The site on this homoserine dehydrogenase, from a hydrothermal vent metagenome, posed a problem of mixed chemistry. Its largely helical surface placed leucine and isoleucine side chains among small hydroxyl groups and charged residues, so a binder had to cover nonpolar patches while accommodating their polar neighbours.

Target sequence: MAMVKTRFKVVVLGLGRVGSTFLLKLSQIENVGIDIVAAVEKDSTALGHSIAESSNIPVYTNPREIVKLGEAIDIIFDLTGSAETRKLLRADLARAGNQHTVLVTEVMAHFIWNLMDEVGGLPDFHHDTGY

Starting binder, a 117-residue nanobody (VHH): EVQLVESGGGLVQTGGSLRLSCTASGSLSSFVLMGWYRQVPGTQYELVAGITSGGNTDYEDSVKGRFTISRDNAKNTLYLQMNSLKPEDTGMYYCAGYLRDTKRLSWGQGTQVTVSS

In silico complex, binder last:
Amino acid sequence: MAMVKTRFKVVVLGLGRVGSTFLLKLSQIENVGIDIVAAVEKDSTALGHSIAESSNIPVYTNPREIVKLGEAIDIIFDLTGSAETRKLLRADLARAGNQHTVLVTEVMAHFIWNLMDEVGGLPDFHHDTGY
Amino acid sequence: EVQLVESGGGLVQTGGSLRLSCTASGSLSSFVLMGWYRQVPGTQYELVAGITSGGNTDYEDSVKGRFTISRDNAKNTLYLQMNSLKPEDTGMYYCAGYLRDTKRLSWGQGTQVTVSS
Repeated sequence: MAMVKTRFKVVVLGLGRVGSTFLLKLSQIENVGIDIVAAVEKDSTALGHSIAESSNIPVYTNPREIVKLGEAIDIIFDLTGSAETRKLLRADLARAGNQHTVLVTEVMAHFIWNLMDEVGGLPDFHHDTGY
Repeated sequence: EVQLVESGGGLVQTGGSLRLSCTASGSLSSFVLMGWYRQVPGTQYELVAGITSGGNTDYEDSVKGRFTISRDNAKNTLYLQMNSLKPEDTGMYYCAGYLRDTKRLSWGQGTQVTVSS
């Protein structure tokens, strides 16, 4: 118990090629307390559905449904690329009085992705010996 | 632990083709998602092609129509057919898979693809 870390409850919007990789990277982080509490994806054929199902992550088809989870959500990672979705979510969060949940745009999610690659979690950096 | 071993990389001229293979030490049905990641030196890994256990596929935009991911469950082998290769396709290609039961990501050692002008 002396090494308990702050746990972060996160949602991933979009389970396509990009979102599936992001979901996998998050699931591999053992020392930062991350609970993926939900995902949102309207396309039932998207790559990330298999990951979410195997990890018992509920998948919603409408992003507005996750607002009902309230301030239990710390971070929403938006990998949909949809400005309309972000606008609707911001409005719904404001209407609910939620000043806690942070909506992370796709640009910032890619930045975080790059940082995760720099610290390893995929193949060791030694493979980059010049070619 | 399920090991993944890539092969089929090499040097090829622009416009050429290569077929990458990834042989698993166990059944491919153990993976809910498999794919090929690429790292160009100085860049981050990106998922070039992915395939789910249910057979759904997706590709990075720059390779659509040129690359085809497939698998042979009887041989426990994942393939990436790479056609119409371009110099920007040069990089280290890794096979990866997400295991259903352990929720671990398994990676191969990678195979180098070099496309000359």

Residues were numbered sequentially along each chain, without an antibody numbering scheme. All structures and outcomes below were computed, and none was checked by experiment. Each candidate was compared with the parent, the best design up to that point, and every change was made in the binder.

The S53G+Y98F+R104N+L105P candidate was set against the parent, and its predicted binding was far inferior. In the parent's CDR3, Y98 had packed against target L24 and I51 and hydrogen-bonded to target S55, while L105 had held target Q28 through packing and a backbone hydrogen bond. Binder R104 had only grazed Q28, and S53 in CDR2 had no consistent partner. The candidate could not be placed reliably on the target. Proline may have disturbed the CDR3 backbone, but the four changes could not be separated.

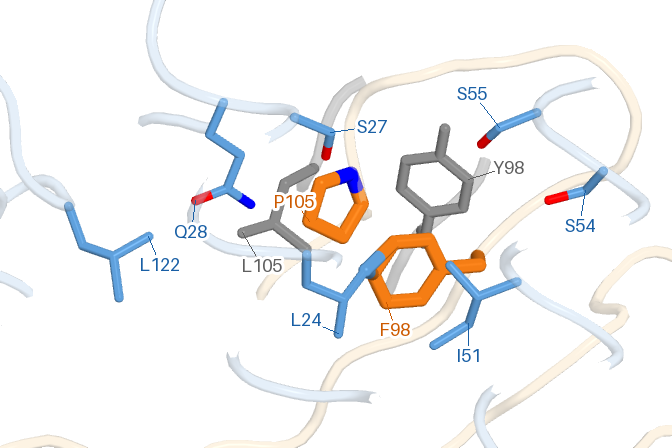
Y98F and L105P near target L24, Q28, I51 and S55, with old side chains in gray, new ones in orange and target residues in blue. Each close-up shows one of several predicted models, with close polar atoms joined by dashes; a bond that most other predictions lack is treated as absent in the text.

When Y98L was introduced alone, predicted affinity fell sharply. No dependable binding geometry emerged, and the parent was kept. Leucine preserved hydrophobicity but lacked the reach and flat face of the ring that had lain against target L24 and I51, which suggested that shape mattered here.

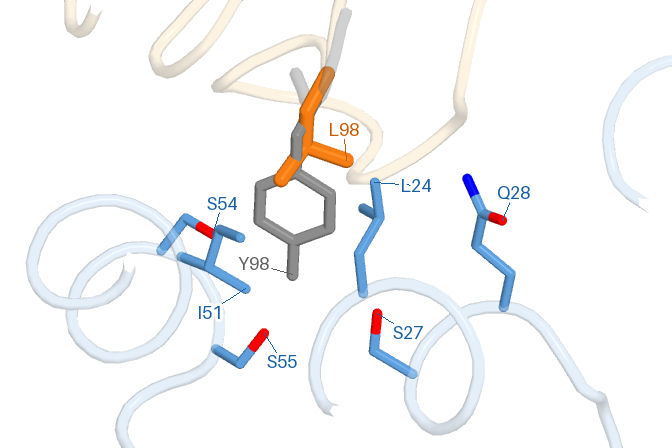
Y98L with target L24, I51 and S55.

The modelled effect of L105W was to leave target engagement comparable to the parent's. The tryptophan packed against target L24 and I51, replacing the leucine's contacts with Q28. The binder shifted, so that its W107 gained contact with L24 while its Y98 lost it. The larger ring apparently redistributed the packing without a net benefit, and the change was not retained.

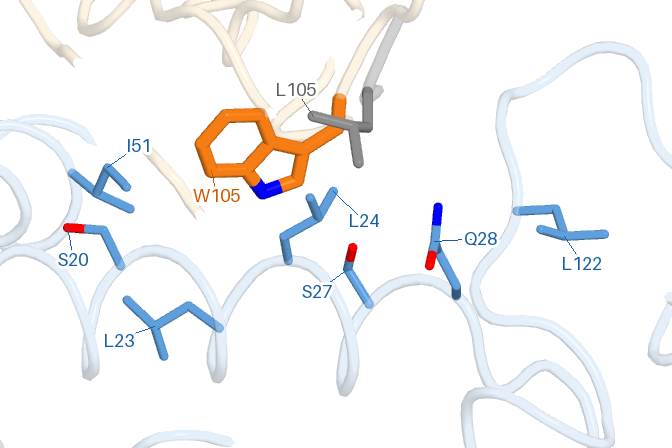
L105W with target L24, Q28 and I51.

G50V, in CDR2, was predicted to be strongly affinity-lowering. The glycine had made only marginal contact with target L47, and the valine candidate had no well-defined bound position. A branched side chain may have found too little room between the binder's surface and that leucine.

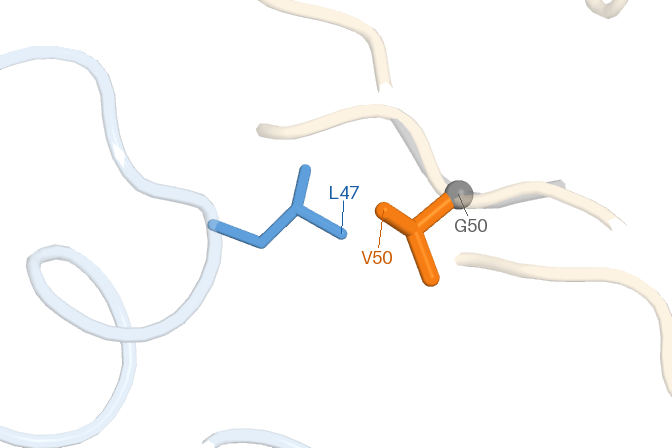
G50V beside target L47, with the candidate overlaid on the parent's pose.

For G50R, the computed verdict was far worse. Where glycine had just brushed target L47, arginine added a long, charged side chain, and no reliable complex was obtained. Crowding was again plausible, since two chemically different replacements had behaved alike.

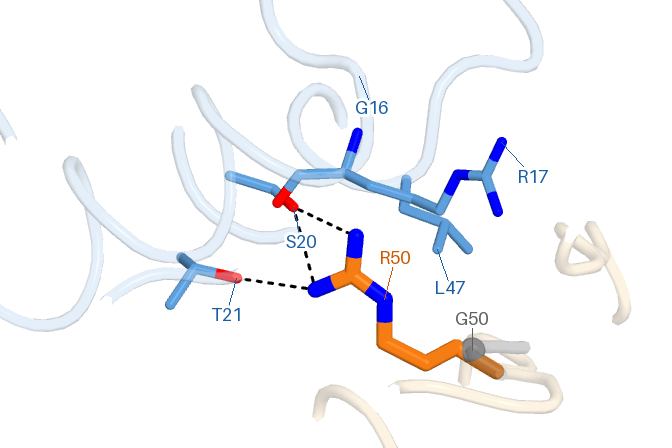
G50R with target R17, S20, T21 and L47.

The model suggested that G50A greatly weakened binding. A single methyl group at the position facing target L47 was enough to leave the binder without a convincing placement. This pointed to a need for glycine itself, either for close approach or for its backbone freedom, and G50 stayed.

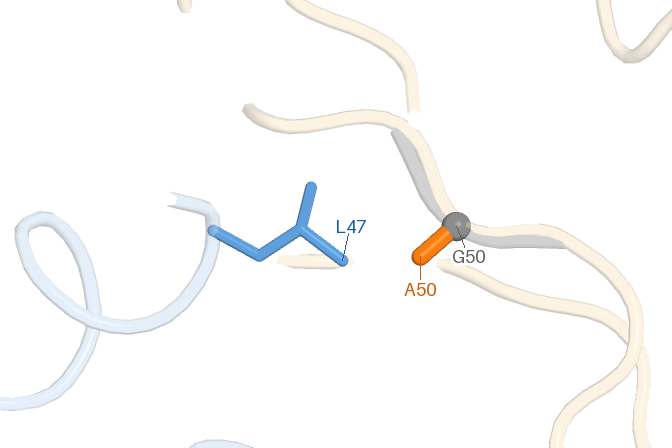
G50A next to target L47, superimposed on the pose of the parent.

N56H was compared with the parent, and the two were essentially indistinguishable in predicted binding. Histidine rested against target T45 just as asparagine had. This CDR2 contact with a target loop seemed to accept either polar side chain, and the asparagine was kept.

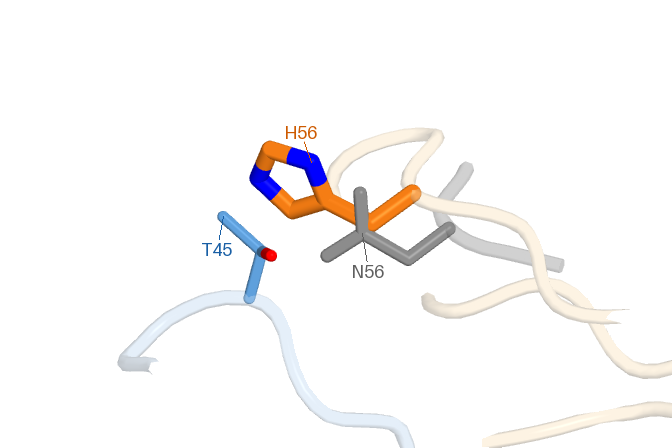
N56H with target T45.

With Y98I in the binder, computed affinity dropped steeply. The tyrosine had reached target L24, I51 and S55, whereas the isoleucine candidate settled into no trustworthy pose. Together with the leucine result, this implied that a branched aliphatic group could not stand in for the aromatic residue.

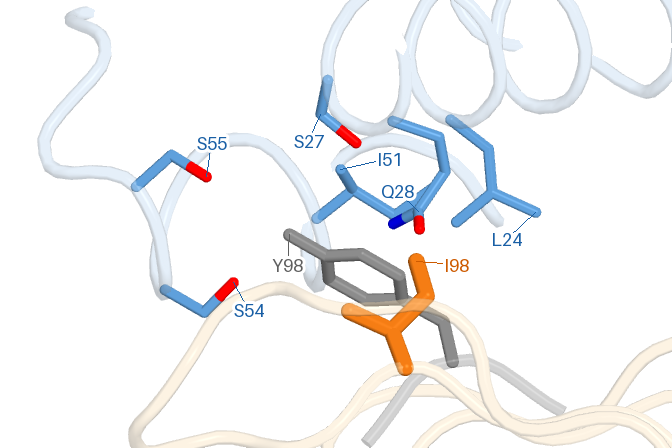
Y98I among target L24, I51 and S55.

Under G50D+T52I+R100I+K103G, modelled engagement of the target was greatly reduced. In the parent, G50 and T52 had faced target L47, and R100 had lacked a stable contact. Binder K103 had packed against target S55 and made a backbone hydrogen bond to Q28. The candidate's placement was uncertain. Replacing G50 could have been sufficient, given the single changes there, but the other three could also have contributed.

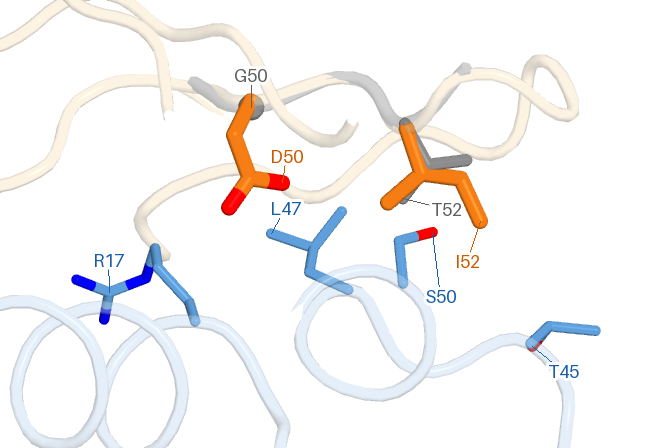
T52I and G50D near target R17, T45, L47 and S50, with the candidate laid over the parent's pose.

G54K was classed as affinity-enhancing in the predictions. This CDR2 glycine had made no lasting contact, whereas the lysine formed a salt bridge with target E53. A long, flexible cation was well suited to reaching that carboxylate, and the new ion pair probably explained the gain. The candidate became the parent.

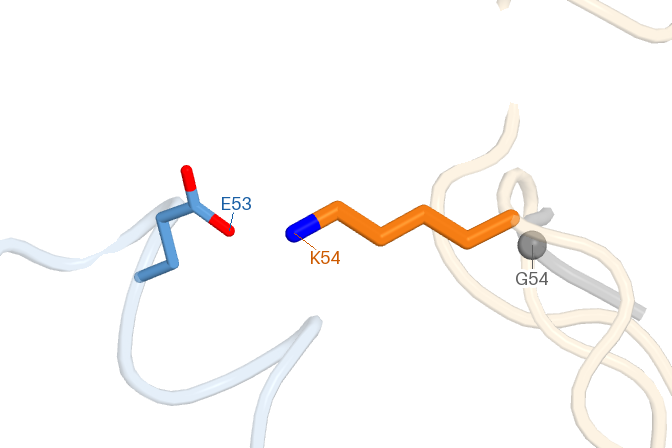
G54K with target E53.

The computed call on D58G was worse. The CDR2 aspartate had packed against target R17 and L47, while glycine kept only a faint contact with L47. The loss probably reflected the missing packing and perhaps the removal of negative charge near the arginine, although no salt bridge had been seen. D58 was retained.

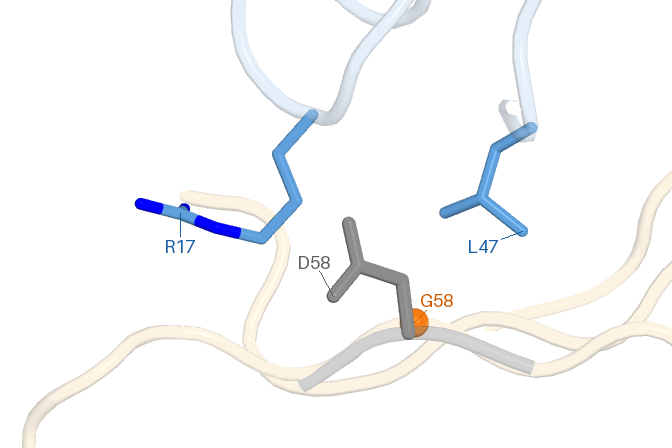
D58G with target R17 and L47.

L105A was expected, from the modelling, to strengthen binding greatly. Alanine still packed against target Q28 and now also met L24, and its backbone hydrogen bond went to S27 instead of Q28. Binder Y98 gained packing against S27, R104 hydrogen-bonded to the S27 backbone, and V32 reached target I51, although binder Y45 lost target L122. The small side chain apparently let CDR3 settle more closely against the helix, a benefit that tryptophan had not offered. This candidate became the parent, with G54K carried along.

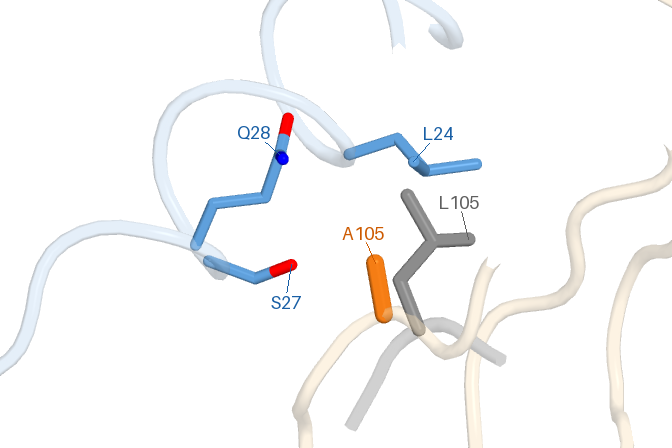
L105A with target L24, S27 and Q28.

Set against that parent, M34L+T52S+S53D+Y98F showed superior predicted binding. The new D53 hydrogen-bonded to target S50, where serine had found no regular partner. Binder F98 kept the ring's packing against target S27 and I51 but gave up the hydrogen bond to S55. Binder S52 touched target L47 and S50 more lightly than threonine had, and V32 lost a backbone hydrogen bond to S50. Position 34 made no persistent contact before or after. No single change could be credited, but the tyrosine hydroxyl was evidently dispensable in this setting. All four changes were carried forward.

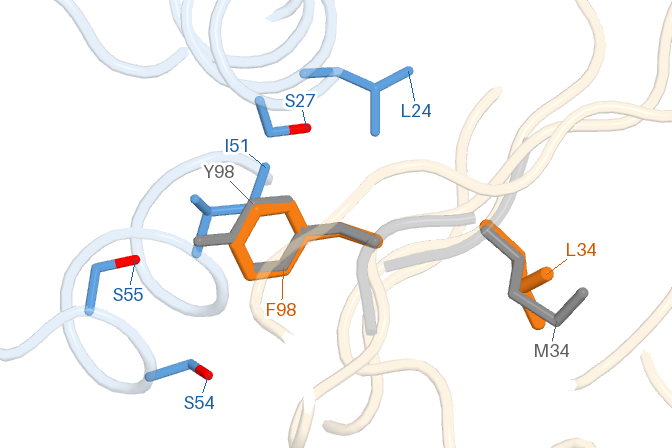
Y98F and M34L with target L24, S27, I51, S54 and S55.

When L33R+D53P+K54E+A105G was introduced, predicted affinity fell markedly. In CDR1, R33 hydrogen-bonded to target S20 and still met I51, but lost the leucine's packing against target L47. Binder P53 merely rested against target S50, and E54 broke the salt bridge, presenting a like charge to target E53. Binder G105 kept the backbone hydrogen bond to S27 without packing against L24 or Q28.

Elsewhere, binder V32 regained its bond to S50, but framework L47 and E60 lost their contacts with target R17, and framework Q44 lost its bond to the backbone of target H110. The decline could not be assigned to one change, and the parent stood.

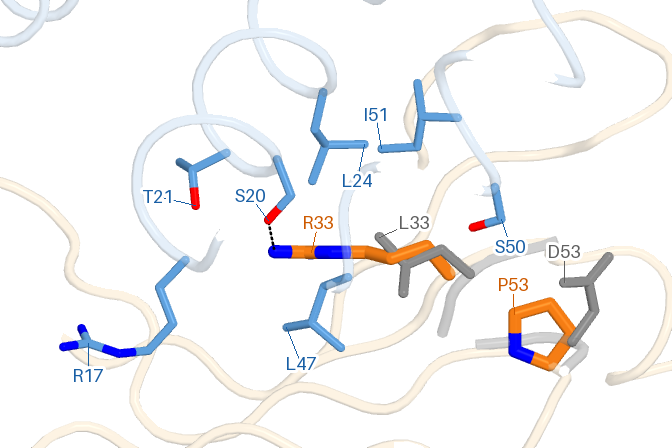
L33R and D53P with target S20, L47, S50 and I51.

The modelled effect of G97S was a large reduction in engagement. This CDR3 glycine had lightly touched target L24, whereas serine made no consistent contact and the binder moved. Binder F98 and R104 both lost their contacts with target S27, and Q44 lost its hydrogen bond to the H110 backbone. Even a small side chain seemed to disturb the seating of CDR3, so the glycine was kept.

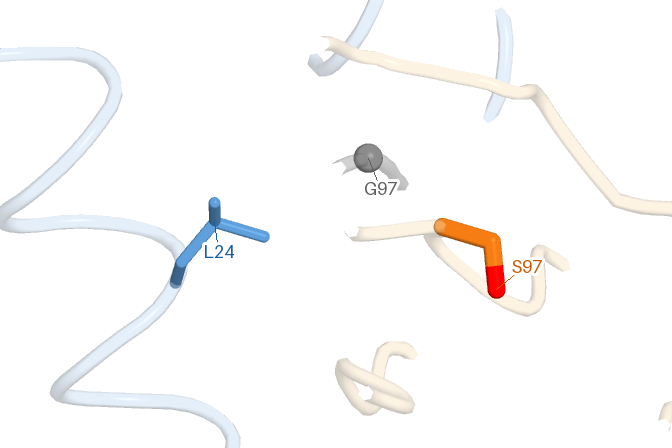
G97S beside target L24.

The best design overall was therefore M34L+T52S+S53D+G54K+Y98F+L105A. It had a confidently modelled interface and was predicted to bind far better than the starting nanobody.

Final sequence: EVQLVESGGGLVQTGGSLRLSCTASGSLSSFVLLGWYRQVPGTQYELVAGISDKGNTDYEDSVKGRFTISRDNAKNTLYLQMNSLKPEDTGMYYCAGFLRDTKRASWGQGTQVTVSS

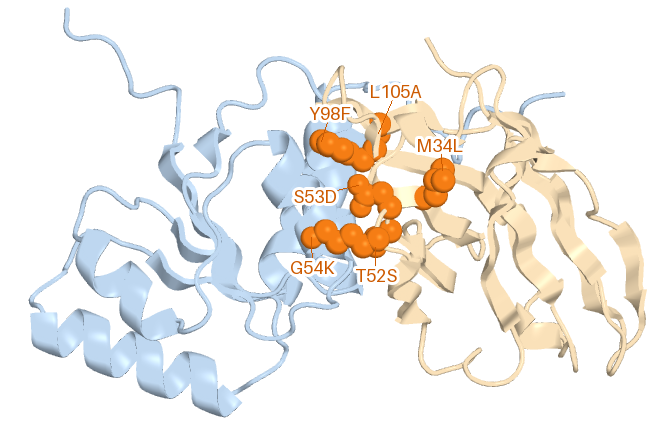
The whole final complex, with the target in pale blue, the binder in pale orange and side chains that differ from the start as orange spheres.

Taken together, the predictions favored a binder that fitted closely against the target helices carrying L24, S27 and Q28 on one side and L47, S50 and I51 on the other. Binder position 98 called for an aromatic ring against I51, and position 105 did best with alanine against L24 and Q28. Binder V32 and L33 supplied further nonpolar packing on I51. Among polar residues, the predictions favored lysine at 54 to pair with target E53 and retention of D58 beside target R17 and L47. Aspartate at 53 bonded to target S50, although its benefit was never isolated, and position 56 accepted asparagine or histidine.

The framework also carried part of the final interface, through positions that were never varied. Binder Y37 and W107 covered target T21, L24 and Q28, binder L47 and E60 met target R17, and Q44, Y45 and Y94 engaged the target segment from H110 to H126.

The predictions argued against replacing binder G50 or G97, putting leucine or isoleucine at 98, or removing the side chain at 58. Proline or glycine at 105, arginine at 33, proline at 53 and glutamate at 54 appeared only in poorly performing combinations, so they warranted caution without being individually implicated.